A protein surface that mixes greasy and charged side chains sets a binder two tasks at once: cover the nonpolar atoms, and offer a polar partner to any charge it takes out of water. The site here, a mostly helical patch on a YCII-related domain-containing protein from Croceicoccus, is such a surface.

Target sequence: MFILDITYTAPTERMDELLPDHVAWLEKGRDAGRFVAWGRKVPRTGGMVFAVGVRVEIEAEAQRDPFVANGAASVTVIEFDAKFAAEGLEALRR

Starting antibody Fv: VH: QVQLVESGGGVVQPGRSLRLSCAASGFTLSSSYMHWVRQAPGKGLEWVAVMRGSTGSTDYVDSVKGRFTISRDNSKNTLYLQMNRLRAEDTAVYYCAREDAKLIEIDNFYYRGGMDVWGQGTTVTVSS VL: DIQMTQSPSSLSASVGDRVTITCRASQGISKSLGWYQQKPGKAPKRLIYAADILQSGVPSRFSGSGSGTEFTLTISSVQPEDFVTYYCLQNFGTRRTFGGGTKVEIK

Backbone model:
Amino acid sequence: MFILDITYTAPTERMDELLPDHVAWLEKGRDAGRFVAWGRKVPRTGGMVFAVGVRVEIEAEAQRDPFVANGAASVTVIEFDAKFAAEGLEALRR
Amino acid sequence: QVQLVESGGGVVQPGRSLRLSCAASGFTLSSSYMHWVRQAPGKGLEWVAVMRGSTGSTDYVDSVKGRFTISRDNSKNTLYLQMNRLRAEDTAVYYCAREDAKLIEIDNFYYRGGMDVWGQGTTVTVSS
Amino acid sequence: DIQMTQSPSSLSASVGDRVTITCRASQGISKSLGWYQQKPGKAPKRLIYAADILQSGVPSRFSGSGSGTEFTLTISSVQPEDFVTYYCLQNFGTRRTFGGGTKVEIK
């Protein structure tokens, strides 16, 4: 399991311009079974994406995020070894 | 005034090719998601393909994958559908449609608006 | 792909009737559904997006409801110009899927 920890490095207006393409990237990852959850940080300073796969492939996919590819955000890929997941959250143990 | 005008339809034999055009005015193609949708005679609407915003990424309905290619020429503000190895079941009116790339945020959830502008359609007939 | 089952395929109504059309999705799609009207020989026109937001310029007798897998288009009092065909469209996935359509006919 991986967490893509995304940090905005551009103003909110620039992030809003890129948001439709960023969400399309998220949707492609969801439909491929690669992304299992995502959300915006509170306060709005970035986002997090929960992903399954192998590290090298997830790192490459993180660089394809339109936010990252356009220089509007940075991303850190955190590997998470889930020791427990509640019923209904079994995807976290992948 | 936002407008889409399709052209390039015609009557062709099975196995042949056609290229459809969709001329856009009043907006920039690369700022929108552009779709092709078809309707066979007496039948319902079928989504065919999309080309997305500034990335230009594409997707297709399975029945046309490998035969149809969606593309655009931003300098002419024109969308294309290259249709190869045409079959009788490809006979339809073909519409191009614009989907605004902007997202609608409701309760921290993002939705797309769907196809808000449509062309008049161009007819493709594939018959022996 | 997400399948959309639209019902009924046709219905008959009189002017002033309340008309209800239903779409069911093969999986949860939240509110990622639109409703479209198509007159014979014309391109479709968007009526409703995000399940329940009325397109600007569309008469208020049209309304949408639903979330998840069940969605409804309602015409509160059908007018002569409403006896045409209606389609739902899901836009949750990377691909799009129309329902099979509902022809509303005058009784």

Binder residues carry H: for the heavy chain or L: for the light chain, numbered sequentially along each, while target residues have no prefix. Every structure and binding outcome below comes from computation, not experiment. The starting design, which the model cannot place reliably on the target, is the running best at the outset.

## Candidate 1

Together, H:L103D in CDR-H3 and L:G93S in CDR-L3 are predicted to be deleterious. One swap trades a greasy side chain for a charge, and the other adds a hydroxyl. With no reliable pose before or after, contacts cannot explain the result or divide the blame. Both are dropped.

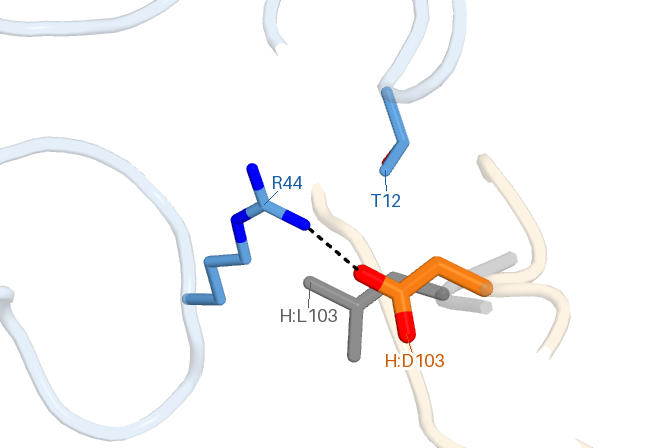
H:L103D near T12 and R44, with the old binder laid onto the new pose, the old side chain in gray, the new in orange and target residues in blue. These views use one predicted model apiece and draw its polar contacts as dashes; a bond that most other predictions lack is treated as absent in the text.

## Candidate 2

With H:R112W in CDR-H3, the modelled interaction gets far stronger. The arginine version had no dependable placement, whereas tryptophan lies against P20, V23, A24 and E27 and hydrogen-bonds to E27. An indole plausibly suits this mixed patch because its broad face covers nonpolar atoms while its NH can donate to a carboxylate. This becomes the running best.

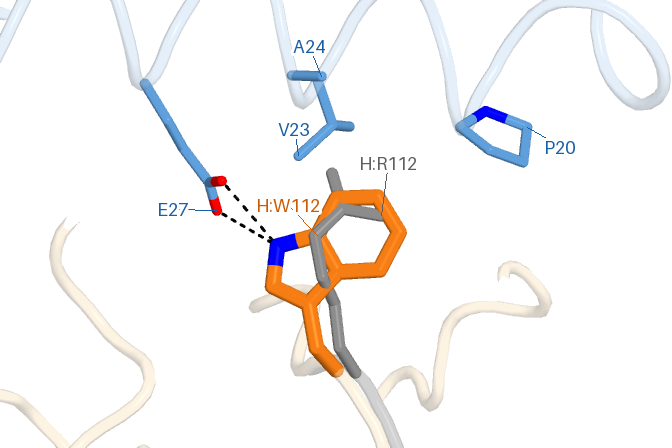
H:R112W with target residues P20, V23, A24 and E27.

## Candidate 3

Pairing H:L103V in CDR-H3 with L:T94R in CDR-L3 is predicted to diminish binding greatly. The shorter valine still reaches L19 and V23 but loses P20. Arginine keeps threonine's contacts with E27 and K28 and its backbone hydrogen bond to D31, but gives up the side-chain bond to D31 while gaining one to the A24 backbone. A salt bridge also appears between H:E105 and R40. Either loss could be responsible, and neither swap is kept.

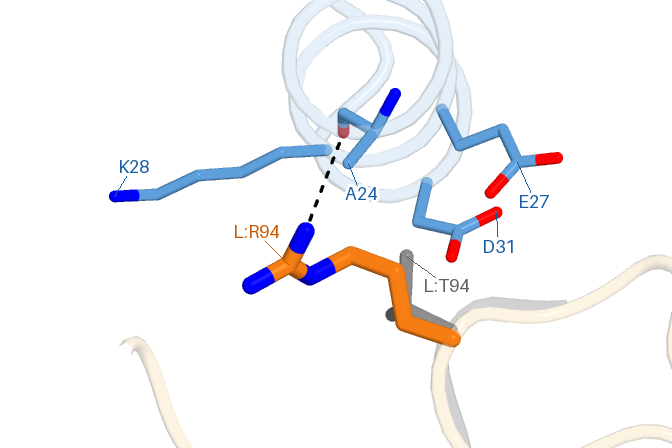
L:T94R with target residues A24, E27, K28 and D31.

## Candidate 4

H:W112V underperforms in silico by a wide margin. Tryptophan's contacts from P20 to E27 give way to an uncertain placement of the whole antibody. Valine is nonpolar, but probably too small to span the patch, and its side chain cannot hydrogen-bond. Tryptophan stays.

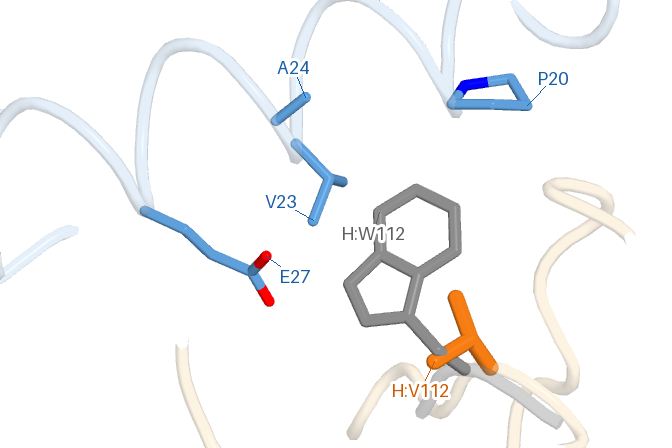
H:W112V with target residues P20, V23, A24 and E27.

## Candidate 5

H:A101I, in CDR-H3, is predicted to be neutral. Alanine only grazes P20, and isoleucine rests against it more fully. The added nonpolar contact brings no evident benefit, perhaps because H:L103 and H:W112 already cover that proline. The running best is unchanged.

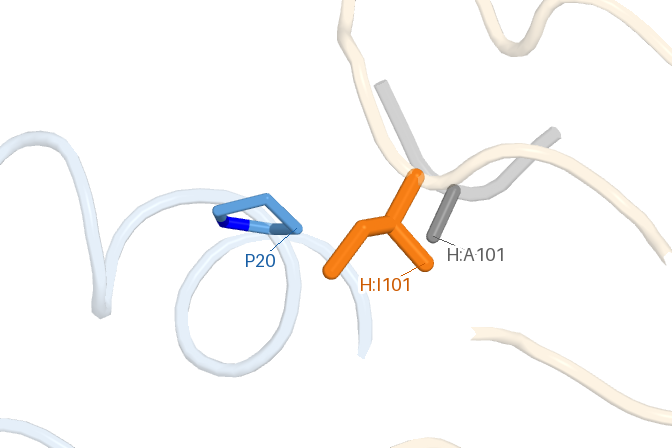
H:A101I with target residue P20.

## Candidate 6

On swapping H:W112Y, the modelled interface deteriorates sharply. Tyrosine is aromatic and can donate a hydrogen bond, yet the pose that held tryptophan against the helix is no longer reliable. The likely lesson is geometric: a single ring covers less surface and puts its donor elsewhere. The swap is discarded.

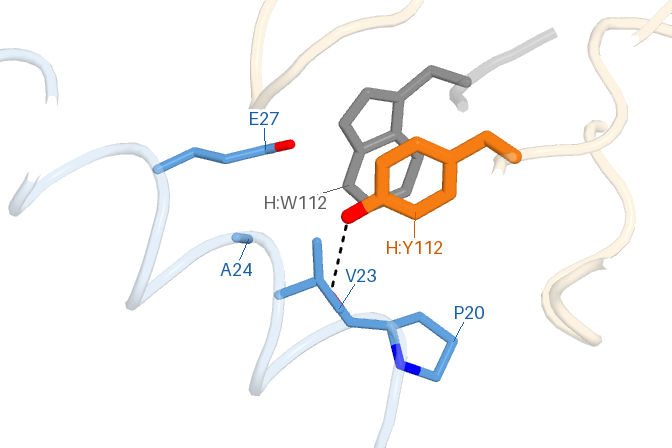
H:W112Y with target residues P20, V23, A24 and E27.

## Candidate 7

H:Y110T, in CDR-H3, is predicted to be strongly deleterious. Tyrosine lies on L19 and V23 and hydrogen-bonds to R40, on a target strand, while threonine makes no lasting contact. Both have a hydroxyl, so the ring's reach and surface seem to matter. The H:E105 salt bridge to R40 appears again without rescuing the design, and tyrosine is retained.

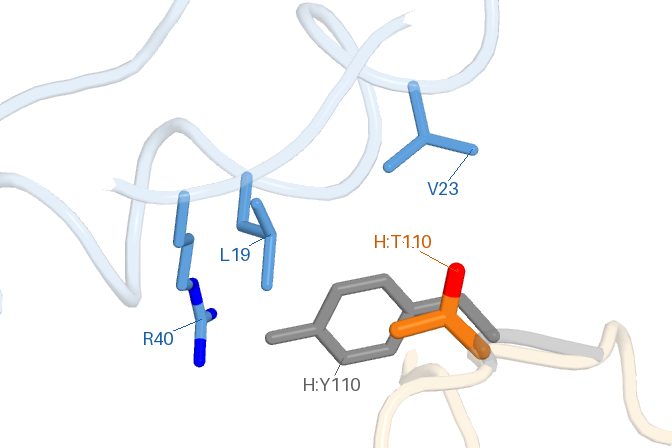
H:Y110T with target residues L19, V23 and R40.

## Candidate 8

With H:W112N, the modelled interaction gets much weaker. Asparagine has an NH donor that could in principle serve E27, but little surface for P20, V23 and A24, and the model finds no convincing pose. Since arginine, valine and tyrosine also lack one, the indole's combination of size, shape and donor appears to be what counts. H:W112 remains.

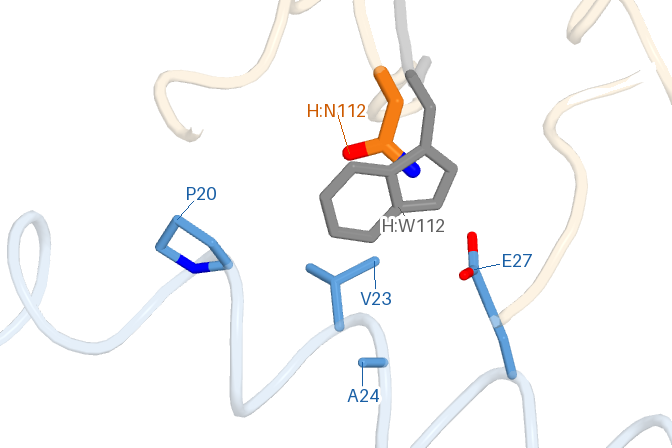
H:W112N with target residues P20, V23, A24 and E27.

## Candidate 9

L:G93S, this time alone, is predicted to boost binding. Glycine merely brushes R30 and D31, whereas serine hydrogen-bonds to D31, its small hydroxyl being a natural partner for a carboxylate. This hints that H:L103D was the liability in candidate 1, although that design also lacked H:W112. The serine joins the running best.

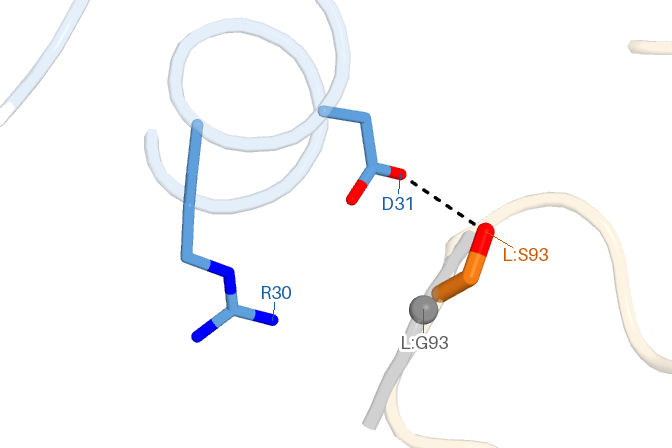
L:G93S with target residues R30 and D31.

## Candidate 10

H:T55Y, in CDR-H2, underperforms in silico. Threonine sits against D21, while the longer tyrosine instead meets P66 and hydrogen-bonds to the R64 backbone. The contacts alone do not explain the decline, though a bulky ring reaching outside the main site may fit the loop poorly. Threonine is kept.

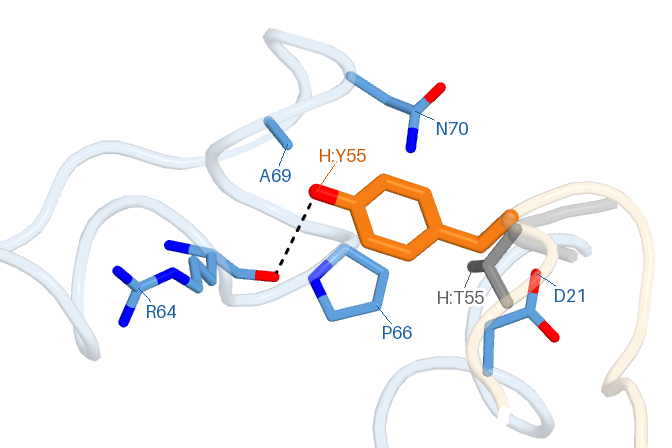
H:T55Y with target residues D21, R64, P66, A69 and N70.

## Candidate 11

L:S93F is predicted to diminish binding. Phenylalanine still touches D31, but serine's hydrogen bond is gone. Covering a carboxylate with a nonpolar ring probably costs it water without supplying a replacement partner. Serine stays in the running best.

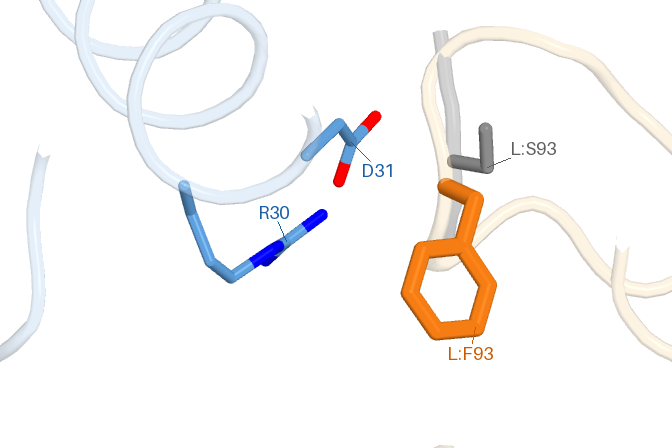
L:S93F with target residues R30 and D31.

## Candidate 12

When H:S54G in CDR-H2 is combined with H:Y110E, the modelled interface deteriorates severely, and no trustworthy pose remains. Glycine removes the hydroxyl that bonded to D21. Glutamate might pair with R40, but it replaces the ring that covered L19 and V23 with a charge. The two effects cannot be separated, and both swaps are dropped.

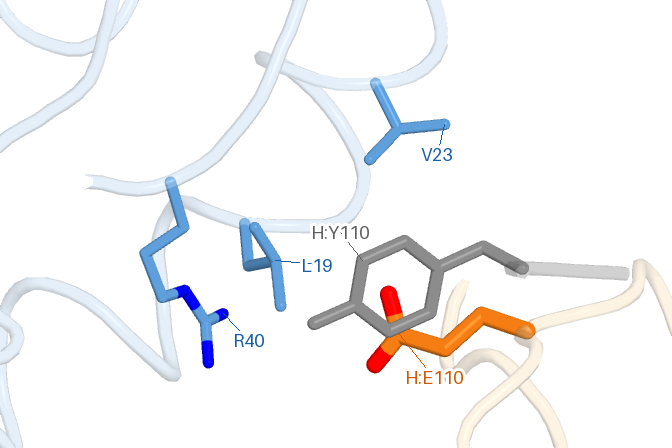
H:Y110E with L19, V23 and R40, the variant laid onto the earlier design's pose.

## Candidate 13

L:S93P is predicted to be highly deleterious. The serine bond to D31 goes, and the antibody's placement becomes uncertain. Glycine also lacked that bond yet supported a pose, so proline probably does additional harm by constraining the CDR-L3 backbone, which itself bonds to the target. The running best stands.

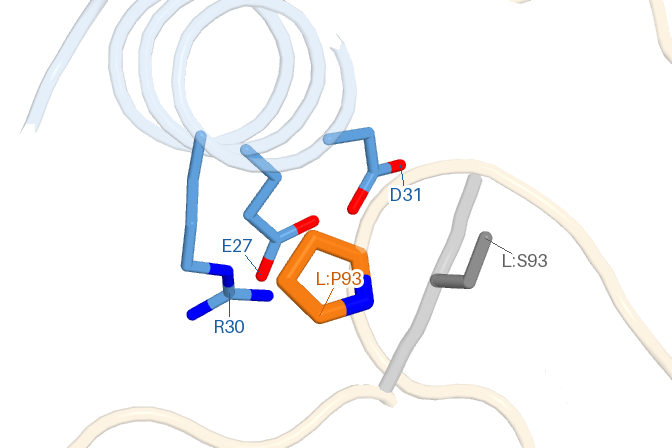
L:S93P with E27, R30 and D31, the variant laid onto the earlier design's pose.

## Candidate 14

With H:Y110D, the modelled interaction gets weaker. Aspartate only skims V23, losing tyrosine's hold on L19 and its bond to R40. A negative charge might look attractive near an arginine, but no salt bridge results. Like threonine, aspartate seems too short for the job, and it is not adopted.

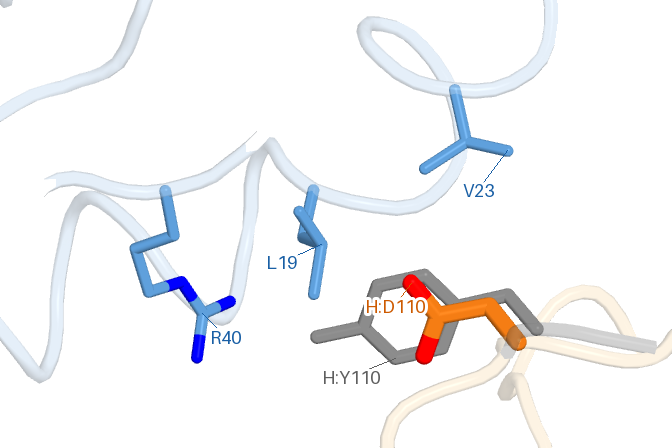
H:Y110D with target residues L19, V23 and R40.

## Candidate 15

The pair H:S57D in CDR-H2 and H:D100P in CDR-H3 outperforms the running best in silico. Neither original residue had a persistent target contact; now the aspartate lightly touches K28, and the proline still has none.

The larger changes are indirect. H:R52 gains contact with D21, including a salt bridge, and a hydrogen bond to the P20 backbone. Meanwhile, H:Y33 loses its bonds to those same residues, and H:T55 leaves D21. A charged partner may serve D21 better, and proline may stiffen its loop, but neither swap can be credited individually. Both are carried forward.

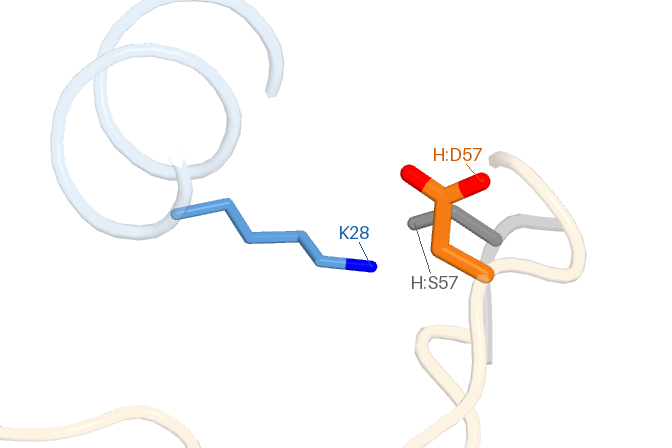
H:S57D with target residue K28.

## Candidate 16

L:D52S, in CDR-L2, leaves predicted binding about the same. Neither side chain keeps in touch with the target. A salt bridge appears between H:D57 and K28 without a clear gain, a reminder that an extra ion pair need not pay off. The swap is not kept.

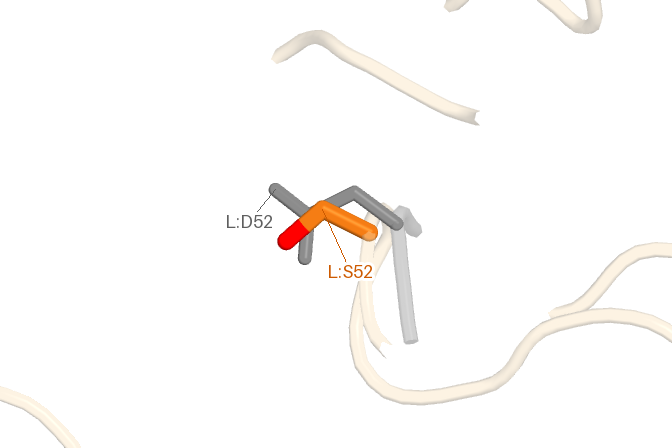
L:D52S, with no target residue close enough to be drawn.

## What the target wants

The best design overall is candidate 15, carrying H:R112W, L:G93S, H:S57D and H:D100P. It far outperforms the starting design in silico, and its modelled interface is a confident one.

Its sequence: VH: QVQLVESGGGVVQPGRSLRLSCAASGFTLSSSYMHWVRQAPGKGLEWVAVMRGSTGDTDYVDSVKGRFTISRDNSKNTLYLQMNRLRAEDTAVYYCAREPAKLIEIDNFYYWGGMDVWGQGTTVTVSS VL: DIQMTQSPSSLSASVGDRVTITCRASQGISKSLGWYQQKPGKAPKRLIYAADILQSGVPSRFSGSGSGTEFTLTISSVQPEDFVTYYCLQNFSTRRTFGGGTKVEIK

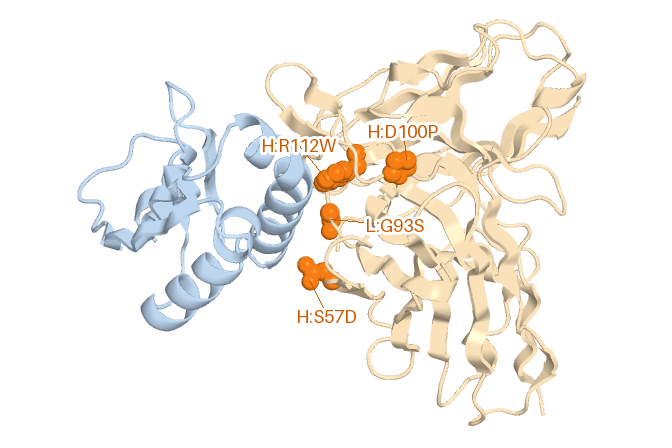
The whole final complex, with the target in pale blue, the binder in pale orange and the side chains that differ from the start as orange spheres.

The predictions favor large CDR-H3 side chains over the nonpolar patch of L19, P20, V23 and A24. Tryptophan at H:112 is the clearest preference, covering the helix while bonding to E27. Tyrosine at H:110 links L19 and V23 to R40. Leucine at H:103 completes the cover, although it was only ever changed alongside another swap.

Around that patch, the predictions favor well-placed hydrogen-bond donors. D31 takes the small hydroxyls of L:S93 and L:T94, along with the L:T94 backbone, while L:F92 rests on R30 and bonds to it through its backbone. D21 is served by H:R52 and H:S54. Of these positions, only L:93 was tested in isolation.

The modelled results argue against smaller residues at H:112, short polar or acidic ones at H:110, phenylalanine or proline at L:93, and tyrosine at H:55. They favor keeping the aromatic cover and its neighboring hydrogen bonds intact over simply adding contacts.